# Reading a minibinder's interface with an HPt domain

The target is an HPt domain-containing protein from a Chitinophagaceae bacterium. HPt domains typically relay phosphoryl groups in signalling.

Its site is mostly helical. Target F17, Y18, L24, V28, P64 and Y68 offer a hydrophobic surface, accompanied by basic R57, K61 and K63 and acidic D19, E35 and E123. Nothing here is measured: every structure and every effect on binding is a model's prediction.

Target sequence: MNYRFSDHLDLAKLQEFYDGDPRLAVGVFDAFVMETVTALPELGNLYTSGDLAEFRRLVHKIKPGFLYVGLTSLYEKLSELEVRCGEVKQTSELSAHYAAVTTRLLVEVPWVENELGKLKELEAMAS

Starting binder, 86 residues: MRRDAAAFRELLRAFRRAEDELEDRDLGEEEFVDALEDAGISLLRTFRGRLTAKEERFFLLMLRAALFDDPAPDEEYDRRIARRLR

Structure prediction before any mutation:
């Protein structure tokens, strides 16, 4: 079966990664929701506390997952944010960039969560 | 169902656990990269025969991204790791 992802996501990238194979995708999307989305409150804590080094490290760690789930534009914005972390002295200098990232997370993470739900339904039916 | 559908998820969870444990050890960057690569290879050996070729290739992509911040496919790296799995 050739699974079709939501148009909200980067379809060209998802075709490259999964070749329409929902069984591969469900594992990757599940890992994103369970590991990356759950890390987002700590990213906010590090930003607020001014722990620039740990903020940068966590941005670096979570960044690839966004590409794997087809949030390519957000992945690119996170890559730019990571670079800027090496150029500033305090997290407060990143406020506009970080605010733009958090605004997009609120919109785009639900797209991935919805996709995971569809993938899990299909997985349950295949058993 | 003859294929072990859970094996890839188990691999991803085990790799994340290994990464988290290594981060807690206060290793230098070079030591961390070496240890994480070794963990990834050990996991591939453990799960060999339970994964599809696509699953193995995707894990190698994730391993490279964790080690070198390069999420793109790299056939030369994949061949090098395959030799270590023998």
């Amino acid at each position: 079966m050739n699974y079709r992802f939501s148009d909200h996501l980067d379809l060209a990238k998802l075709q490259e990664f999964y070749d329409g194979d929902p069984r591969l995708a469900v594992g990757v999307f599940d890992a994103f929701v369970m590991e990356t989305v759950t890390a987002l409150p700590e990213l906010g804590n590090l930003y607020t506390s001014g722990d620039l080094a740990e903020f940068r490290r966590l941005v670096h760690k979570i960044k690839p997952g966004f590409l794997y789930v087809g949030l390519t534009s957000l992945y690119e914005k996170l890559s730019e944010l990571e670079v800027r972390c090496g150029e500033v002295k305090q997290t407060s200098e990143l406020s506009a960039h970080y605010a733009a990232v958090t605004t997009r997370l609120l919109v785009e993470v639900p797209w991935v969560e919805n996709e995971l739900g569809k993938l899990k339904e299909l997985e349950a039916m295949a058993s | 169902m003859r294929r072990d559908a859970a094996a890839f998820r188990e691999l991803l969870r085990a790799f994340r656990r290994a990464e988290d444990e290594l981060e807690d050890r206060d290793l230098g960057e070079e030591e961390f990269v070496d240890a994480l690569e070794d963990a990834g290879i050990s996991l591939l050996r453990t799960f060999r025969g339970r994964l599809t070729a696509k699953e193995e290739r995707f894990f190698l992509l994730m391993l490279r991204a964790a080690l070198f911040d390069d999420p793109a496919p790299d056939e030369e790296y994949d061949r090098r790791i395959a030799r270590r799995l023998r």

Each step swaps residues in the binder and is compared with the working design, the best so far. Swaps carry forward only when they improve on it.

## Step 1: L61M, A65L, D69L

Binder L61 rests on target F17 and Y68, A65 on target P64, and D69 pairs with target K63. Is this variant expected to keep, gain or lose binding?

Prediction: Likely to lose binding. M61 keeps its partners and L65 adds target Y68, but L69 loses contact, as does binder P71. The missing charge pair or crowding at 65 may be responsible.

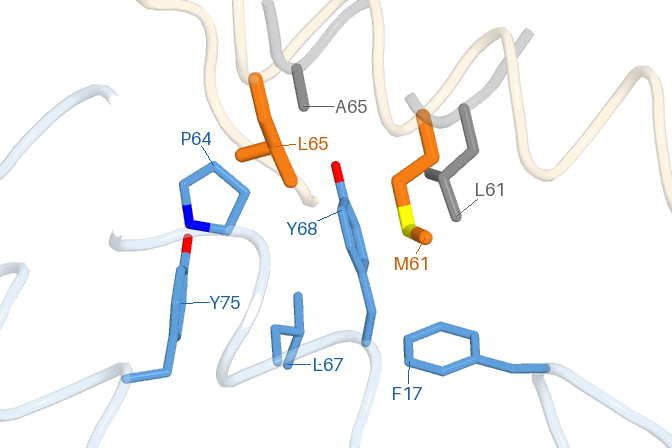
A65L and L61M near target F17, P64 and Y68, with old side chains gray, new ones orange and target residues blue. In every panel, a dashed line is a polar contact in that particular model; only those that persist from model to model count as bonds in the text.

## Step 2: E23K, P73L

Binder E23 forms salt bridges with target R57 and K61, while P73 grazes target E16. What do these swaps do to binding?

Prediction: They impair it severely. No reliable pose emerges. Lysine facing two positive side chains probably repels them, though P73L may contribute.

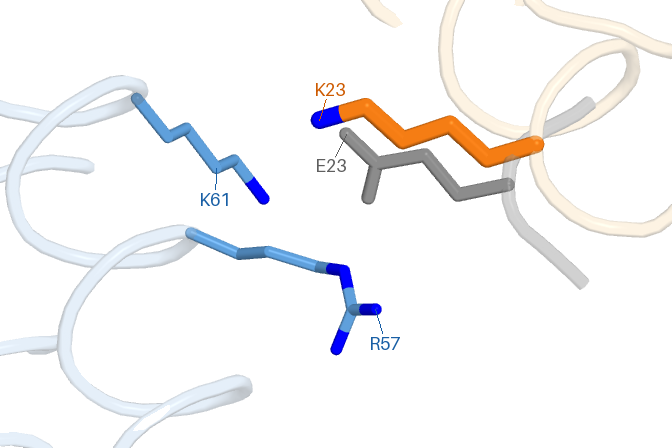
E23K with target R57 and K61.

## Step 3: E19W, F58M, P71A, A72E

Binder E19 skims target K61, F58 fills the hydrophobic patch, P71 meets target L67, and A72 has no partner. Would you expect these swaps to help engagement?

Prediction: Yes, they should help, and all four join the working design. W19 lies against target K61, M58 retains target L24, V28 and Y68, and E72 pairs with target K13; A71 touches only lightly. Tryptophan's broad ring plausibly suits lysine's long chain, but no swap is isolated.

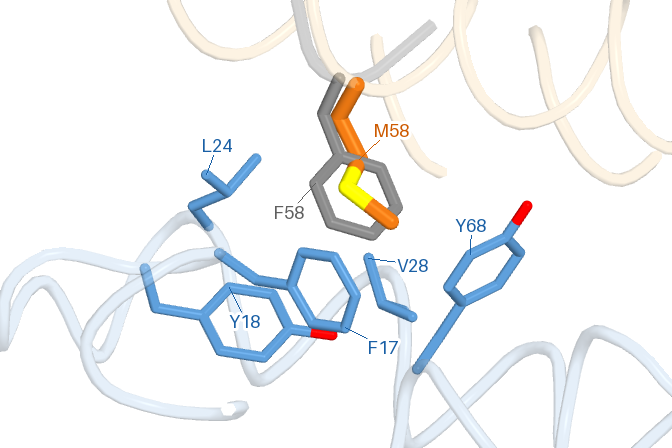
F58M among target F17, Y18, L24, V28 and Y68.

## Step 4: R2H, A71K

Binder R2 has no steady partner, and A71 brushes target L67, Y68 and Y75. Would these swaps hurt how the binder sticks?

Prediction: No, likely no real effect. H2 stays free and K71 grazes target Y75. Binder E72 loses its bridge to target K13, suggesting that pair is dispensable.

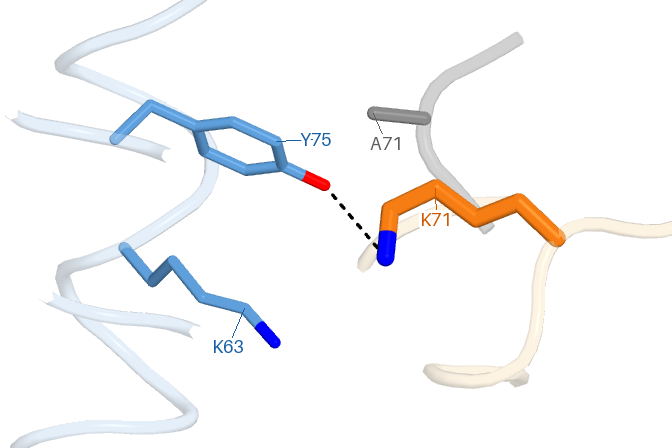
A71K near target K63 and Y75, with the old binder laid onto the new pose.

## Step 5: E55I, A71E

Binder E55 leans on target L24, and A71 sits lightly by target Y75. Should binding hold, rise or fall?

Prediction: Likely to fall. I55 still meets target L24, while E71 pairs with target K63 and hydrogen-bonds to Y75. Binder F8 loses target L24, so disturbed helix 1 packing may outweigh those gains.

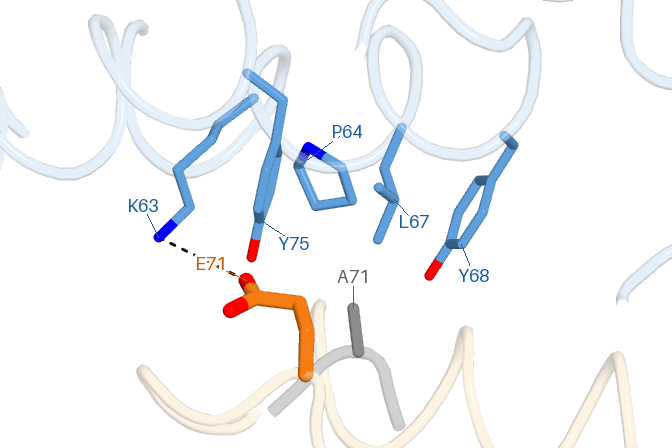
A71E near target K63, Y68 and Y75.

## Step 6: K54E, M62L, A65Q, E72W

Binder K54 and E72 pair with target D19 and K13; M62 and A65 rest on target Y68 and P64. How does binding respond?

Prediction: It is greatly impaired. The binder docks differently, with E54 at target Y75, L62 at G27, Q65 at A31 and M34, and W72 free. Charge reversal at 54 or bulk at 65 could disfavor the earlier pose.

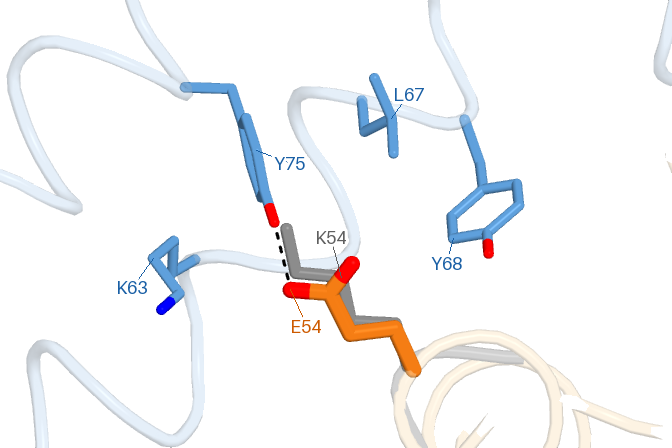
K54E near target K63, Y68 and Y75, with the old binder laid onto the new pose.

## Step 7: R2W, D69E

Binder R2 is free, while D69 touches target H60 and pairs with K63. Would these swaps help engagement?

Prediction: No, it seems unaffected. W2 reaches target R23 and A126, and E69 trades the salt bridge for a backbone hydrogen bond to target K63. Gains and losses may cancel.

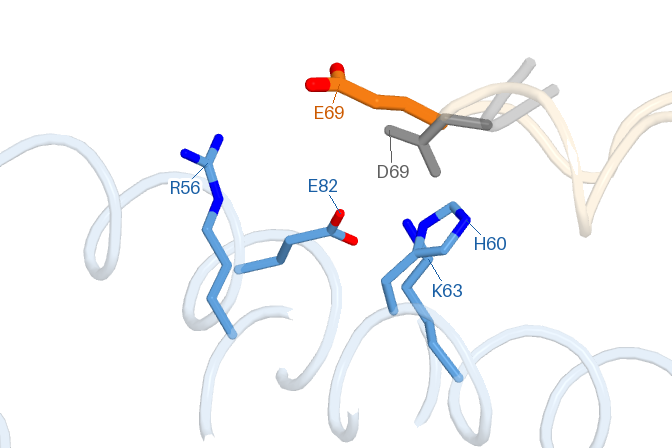
D69E near target H60, K63 and E82.

## Step 8: R9I, W19E, D20R, K54D

Binder R9 pairs with target D30 and E123, W19 and D20 engage target K61, and K54 pairs with target D19. Would these swaps hurt binding?

Prediction: Yes, badly. The model finds no convincing pose. D20R and K54D each put like charges together, a likely cause alongside the loss of arginine and tryptophan.

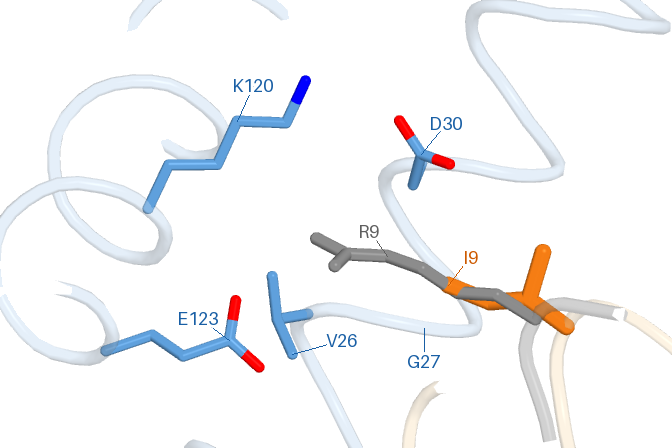
R9I near target V26, D30 and E123.

## Step 9: E23D, A66Q, D69N

Binder E23 bridges target R57 and K61, A66 makes a backbone hydrogen bond to target H60, and D69 pairs with target K63. Is binding kept, gained or lost?

Prediction: Much is likely lost. Q66 preserves its bond, D23 reaches only target K61, and N69 hydrogen-bonds to target K63 without a charge. Shorter reach and weaker attraction may add up.

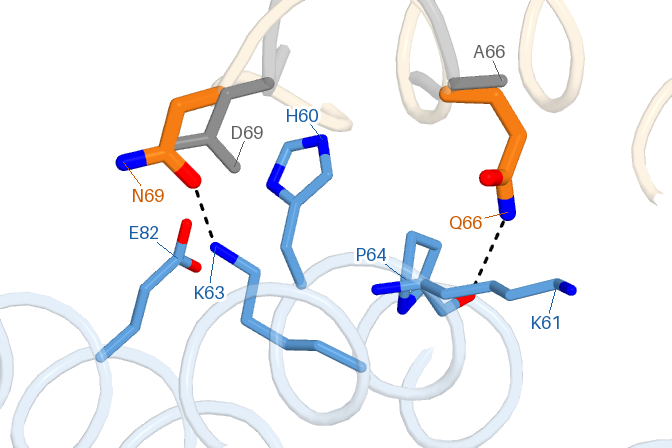
D69N and A66Q near target H60, K63 and E82.

## Step 10: E23A, L61N

Binder E23 engages target R57 and K61, and L61 lies against target F17 and Y68. What happens to binding?

Prediction: It is impaired. A23 loses contact, and N61 gives up target F17 despite gaining a backbone hydrogen bond to Y68. A polar amide probably suits this aromatic surface less than leucine.

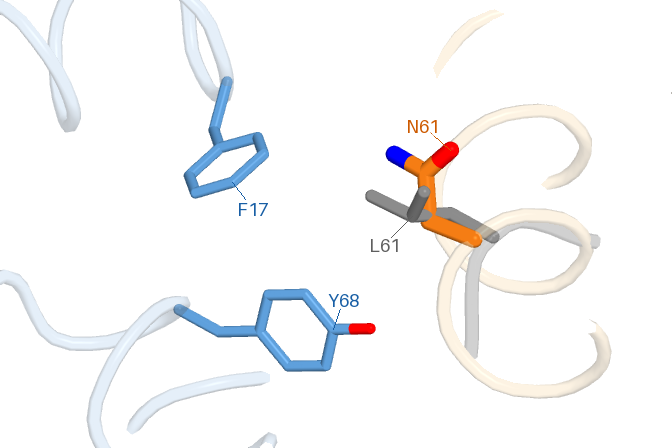
L61N with target F17 and Y68.

## Step 11: R9K, L12F, K54I

Binder R9 pairs with target D30 and E123, L12 touches target A31, and K54 pairs with target D19. Would you expect these swaps to help?

Prediction: No, they should hinder engagement greatly. F12 adds target E35 and I54 meets target Y18 and L24, but salt bridges to target E123, D19 and R57 vanish. The extra packing apparently cannot compensate.

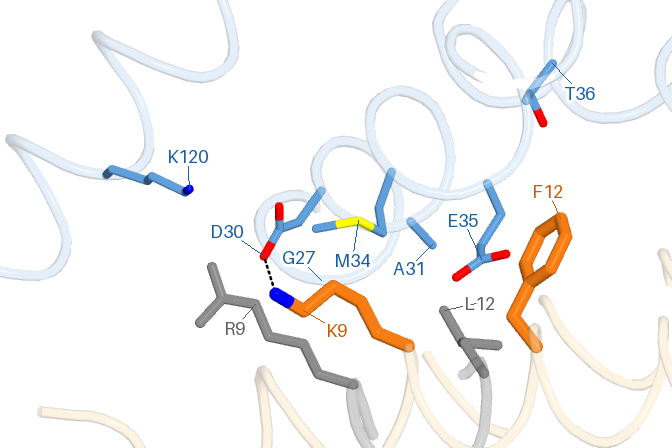
R9K and L12F near target D30, A31, M34 and E35.

## Step 12: V33R, A65G

Binder V33 has no steady partner, and A65 sits against target P64. Would these swaps hurt binding?

Prediction: No, they should help, actually, and both enter the working design. R33 stays free and G65 barely meets the target. Binder M58 gains target Y18 and A71 gains P64, although salt bridges to target R57 and K63 go. Glycine may let the helix settle closer, consistent with steps 1 and 6, but V33R could contribute.

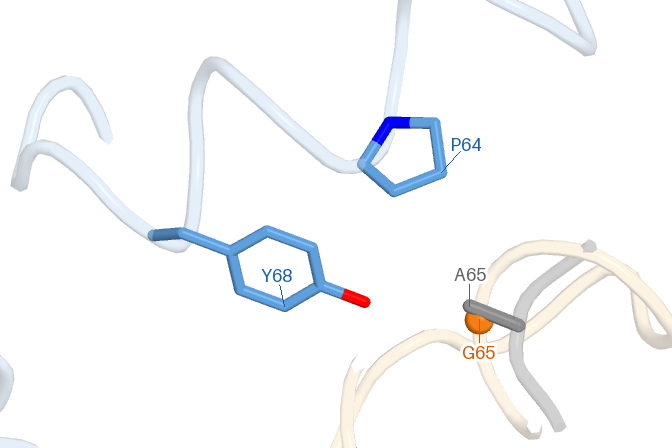
A65G with target P64 and Y68.

## Step 13: A6E, A53P

Neither binder alanine holds a target contact. Should this variant keep, gain or lose binding?

Prediction: Likely to keep it. Both replacements also stay clear of the target, which probably explains the tolerance.

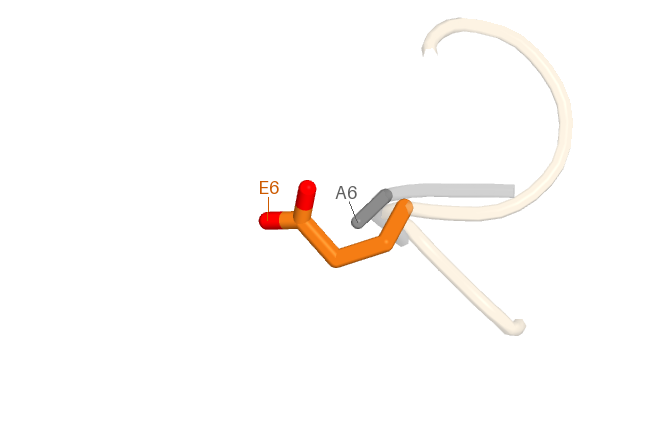
A6E, with no target residue close enough to draw.

## Step 14: R16Y, F68Y

Binder R16 lies along target E35 and K61, and F68 grazes target H60. What do these swaps do to binding?

Prediction: They leave it about unchanged. Binder Y16 keeps target E35 and binder Y68 is free. Relief of repulsion from target K61 may offset lost contacts, including binder K54's bridge to target D19.

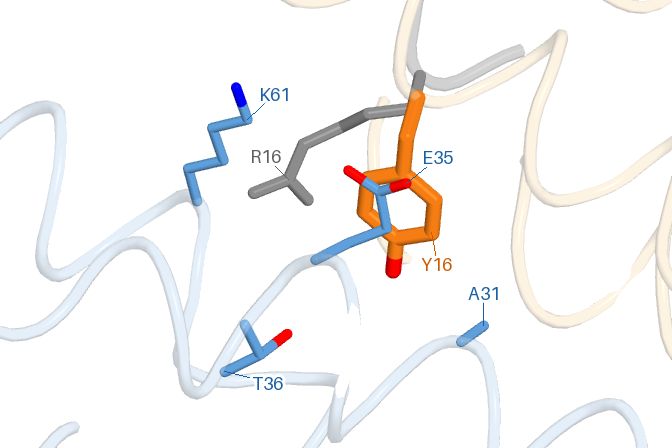
R16Y near target E35 and K61.

## Step 15: M1G, A53P, F68S

Binder M1 and A53 are free, and F68 brushes target H60. Would these swaps help engagement?

Prediction: No, it seems unaffected. G1 and P53 find no partner, and S68 still brushes target H60, so the aromatic ring appears unnecessary.

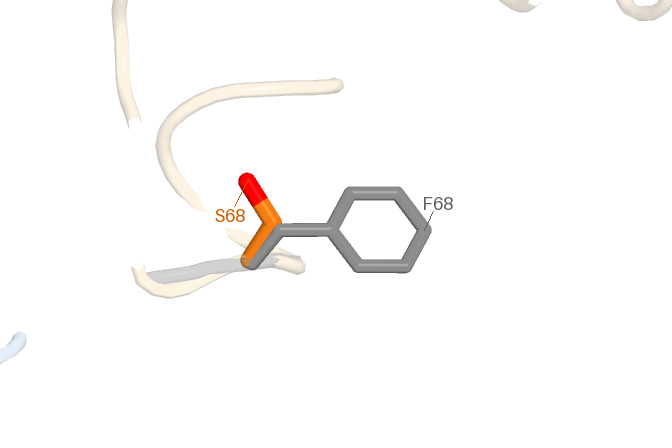
F68S, with no target residue close enough to draw.

## Step 16: R13I, E23L

Binder R13 skims target E35, and E23 pairs with target K61. Would these swaps hurt how the binder sticks?

Prediction: Yes, considerably. I13 loses contact, and L23 touches target K61 without a salt bridge. Every variant replacing E23 fares worse, suggesting glutamate matters, though each carries other swaps.

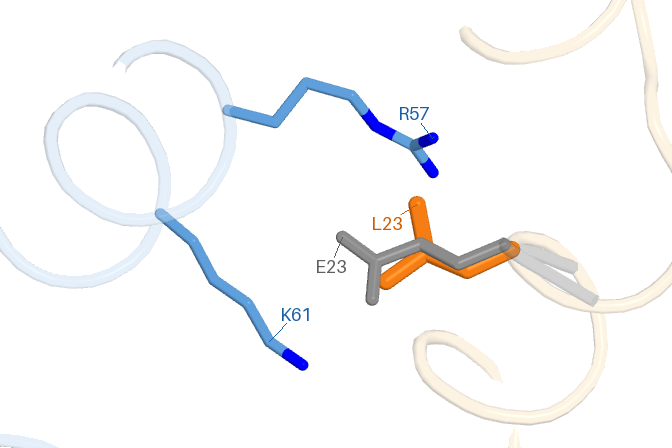
E23L with target R57 and K61.

## Step 17: A6E, L67V, F68S

Binder A6 and L67 lack steady partners, and F68 grazes target H60. Is binding expected to hold, rise or fall?

Prediction: Likely to rise, so the working design takes all three. Their own contacts are unchanged, while binder E72 gains target L67. A6E and F68S appear in neutral steps, hinting at L67V or the combination; the contacts offer little explanation.

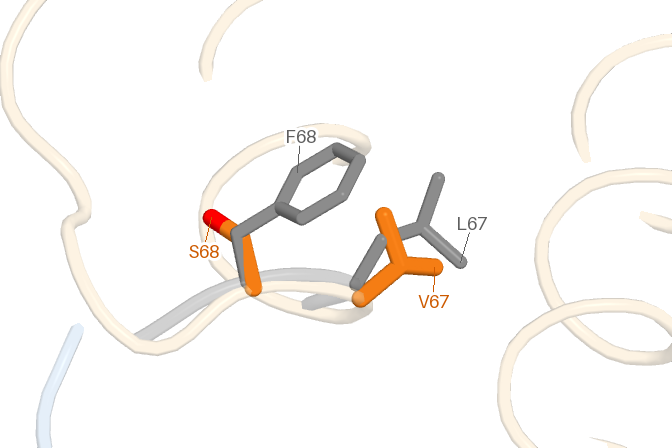
F68S and L67V, with no target residue close enough to draw.

## Step 18: R2L, F8R, W19L, R33L

Binder R2 is free, F8 covers target L24 and V28, W19 lies on target K61, and R33 is near target R56. How does binding respond?

Prediction: It is severely impaired. No dependable pose remains. Arginine on a hydrophobic patch is a likely culprit, as is losing tryptophan's broad surface.

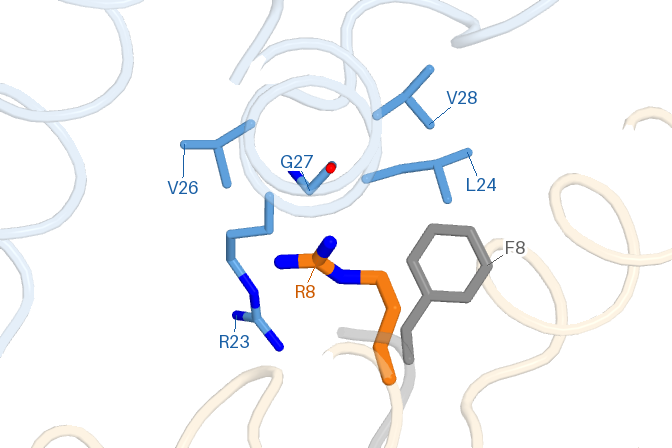
F8R near target R23, L24 and V28, with the variant laid onto the earlier design's pose.

## Step 19: M1G, A5P, A82R

None of these binder residues has a steady target contact. Would you expect the swaps to help?

Prediction: No, engagement seems unaffected. The replacements also lack partners, and binder R9 leaves target V26 at no apparent cost.

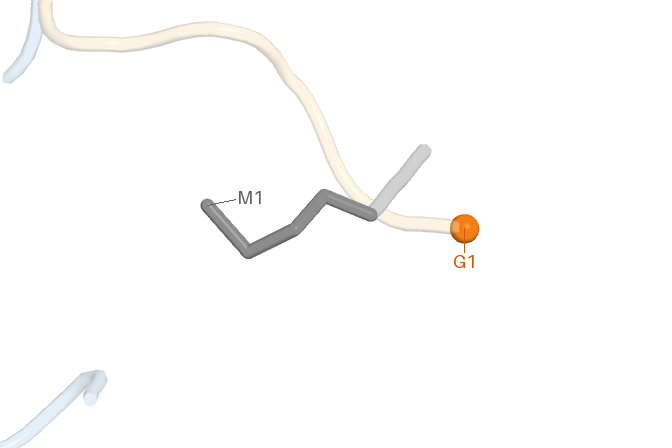
M1G, with the old binder laid onto the new pose and no target residue close enough to draw.

## What this target wants

The best design comes from step 17 and carries A6E, E19W, V33R, F58M, A65G, L67V, F68S, P71A and A72E. It has a confidently modelled interface and is predicted to bind far better than the start.

Final binder: MRRDAEAFRELLRAFRRAWDELEDRDLGEEEFRDALEDAGISLLRTFRGRLTAKEERMFLLMLRGAVSDDAEPDEEYDRRIARRLR

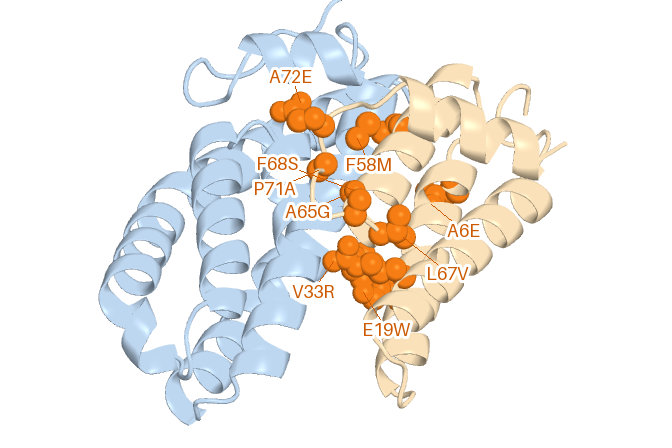
The final complex, with the target pale blue, the binder pale orange and side chains that differ from the start as orange spheres.

Because swaps come in groups, preferences at single positions are inferences. The predictions favor hydrophobic binder residues F8, M58, L61 and M62 over target F17, Y18, L24, V28 and Y68, with a tiny residue at binder 65 beside target P64. Around target K61, they favor binder W19, D20 and especially E23. They also favor binder R9 facing target E123 and K54 facing target D19, although the latter bridge can lapse without penalty.

Binder positions 1, 2, 5, 6, 16, 53, 68 and 82 appear tolerant. The predictions disfavor reversing paired charges, shortening or neutralizing E23, enlarging position 65, and placing polar or charged side chains at 8 or 61 on the hydrophobic patch.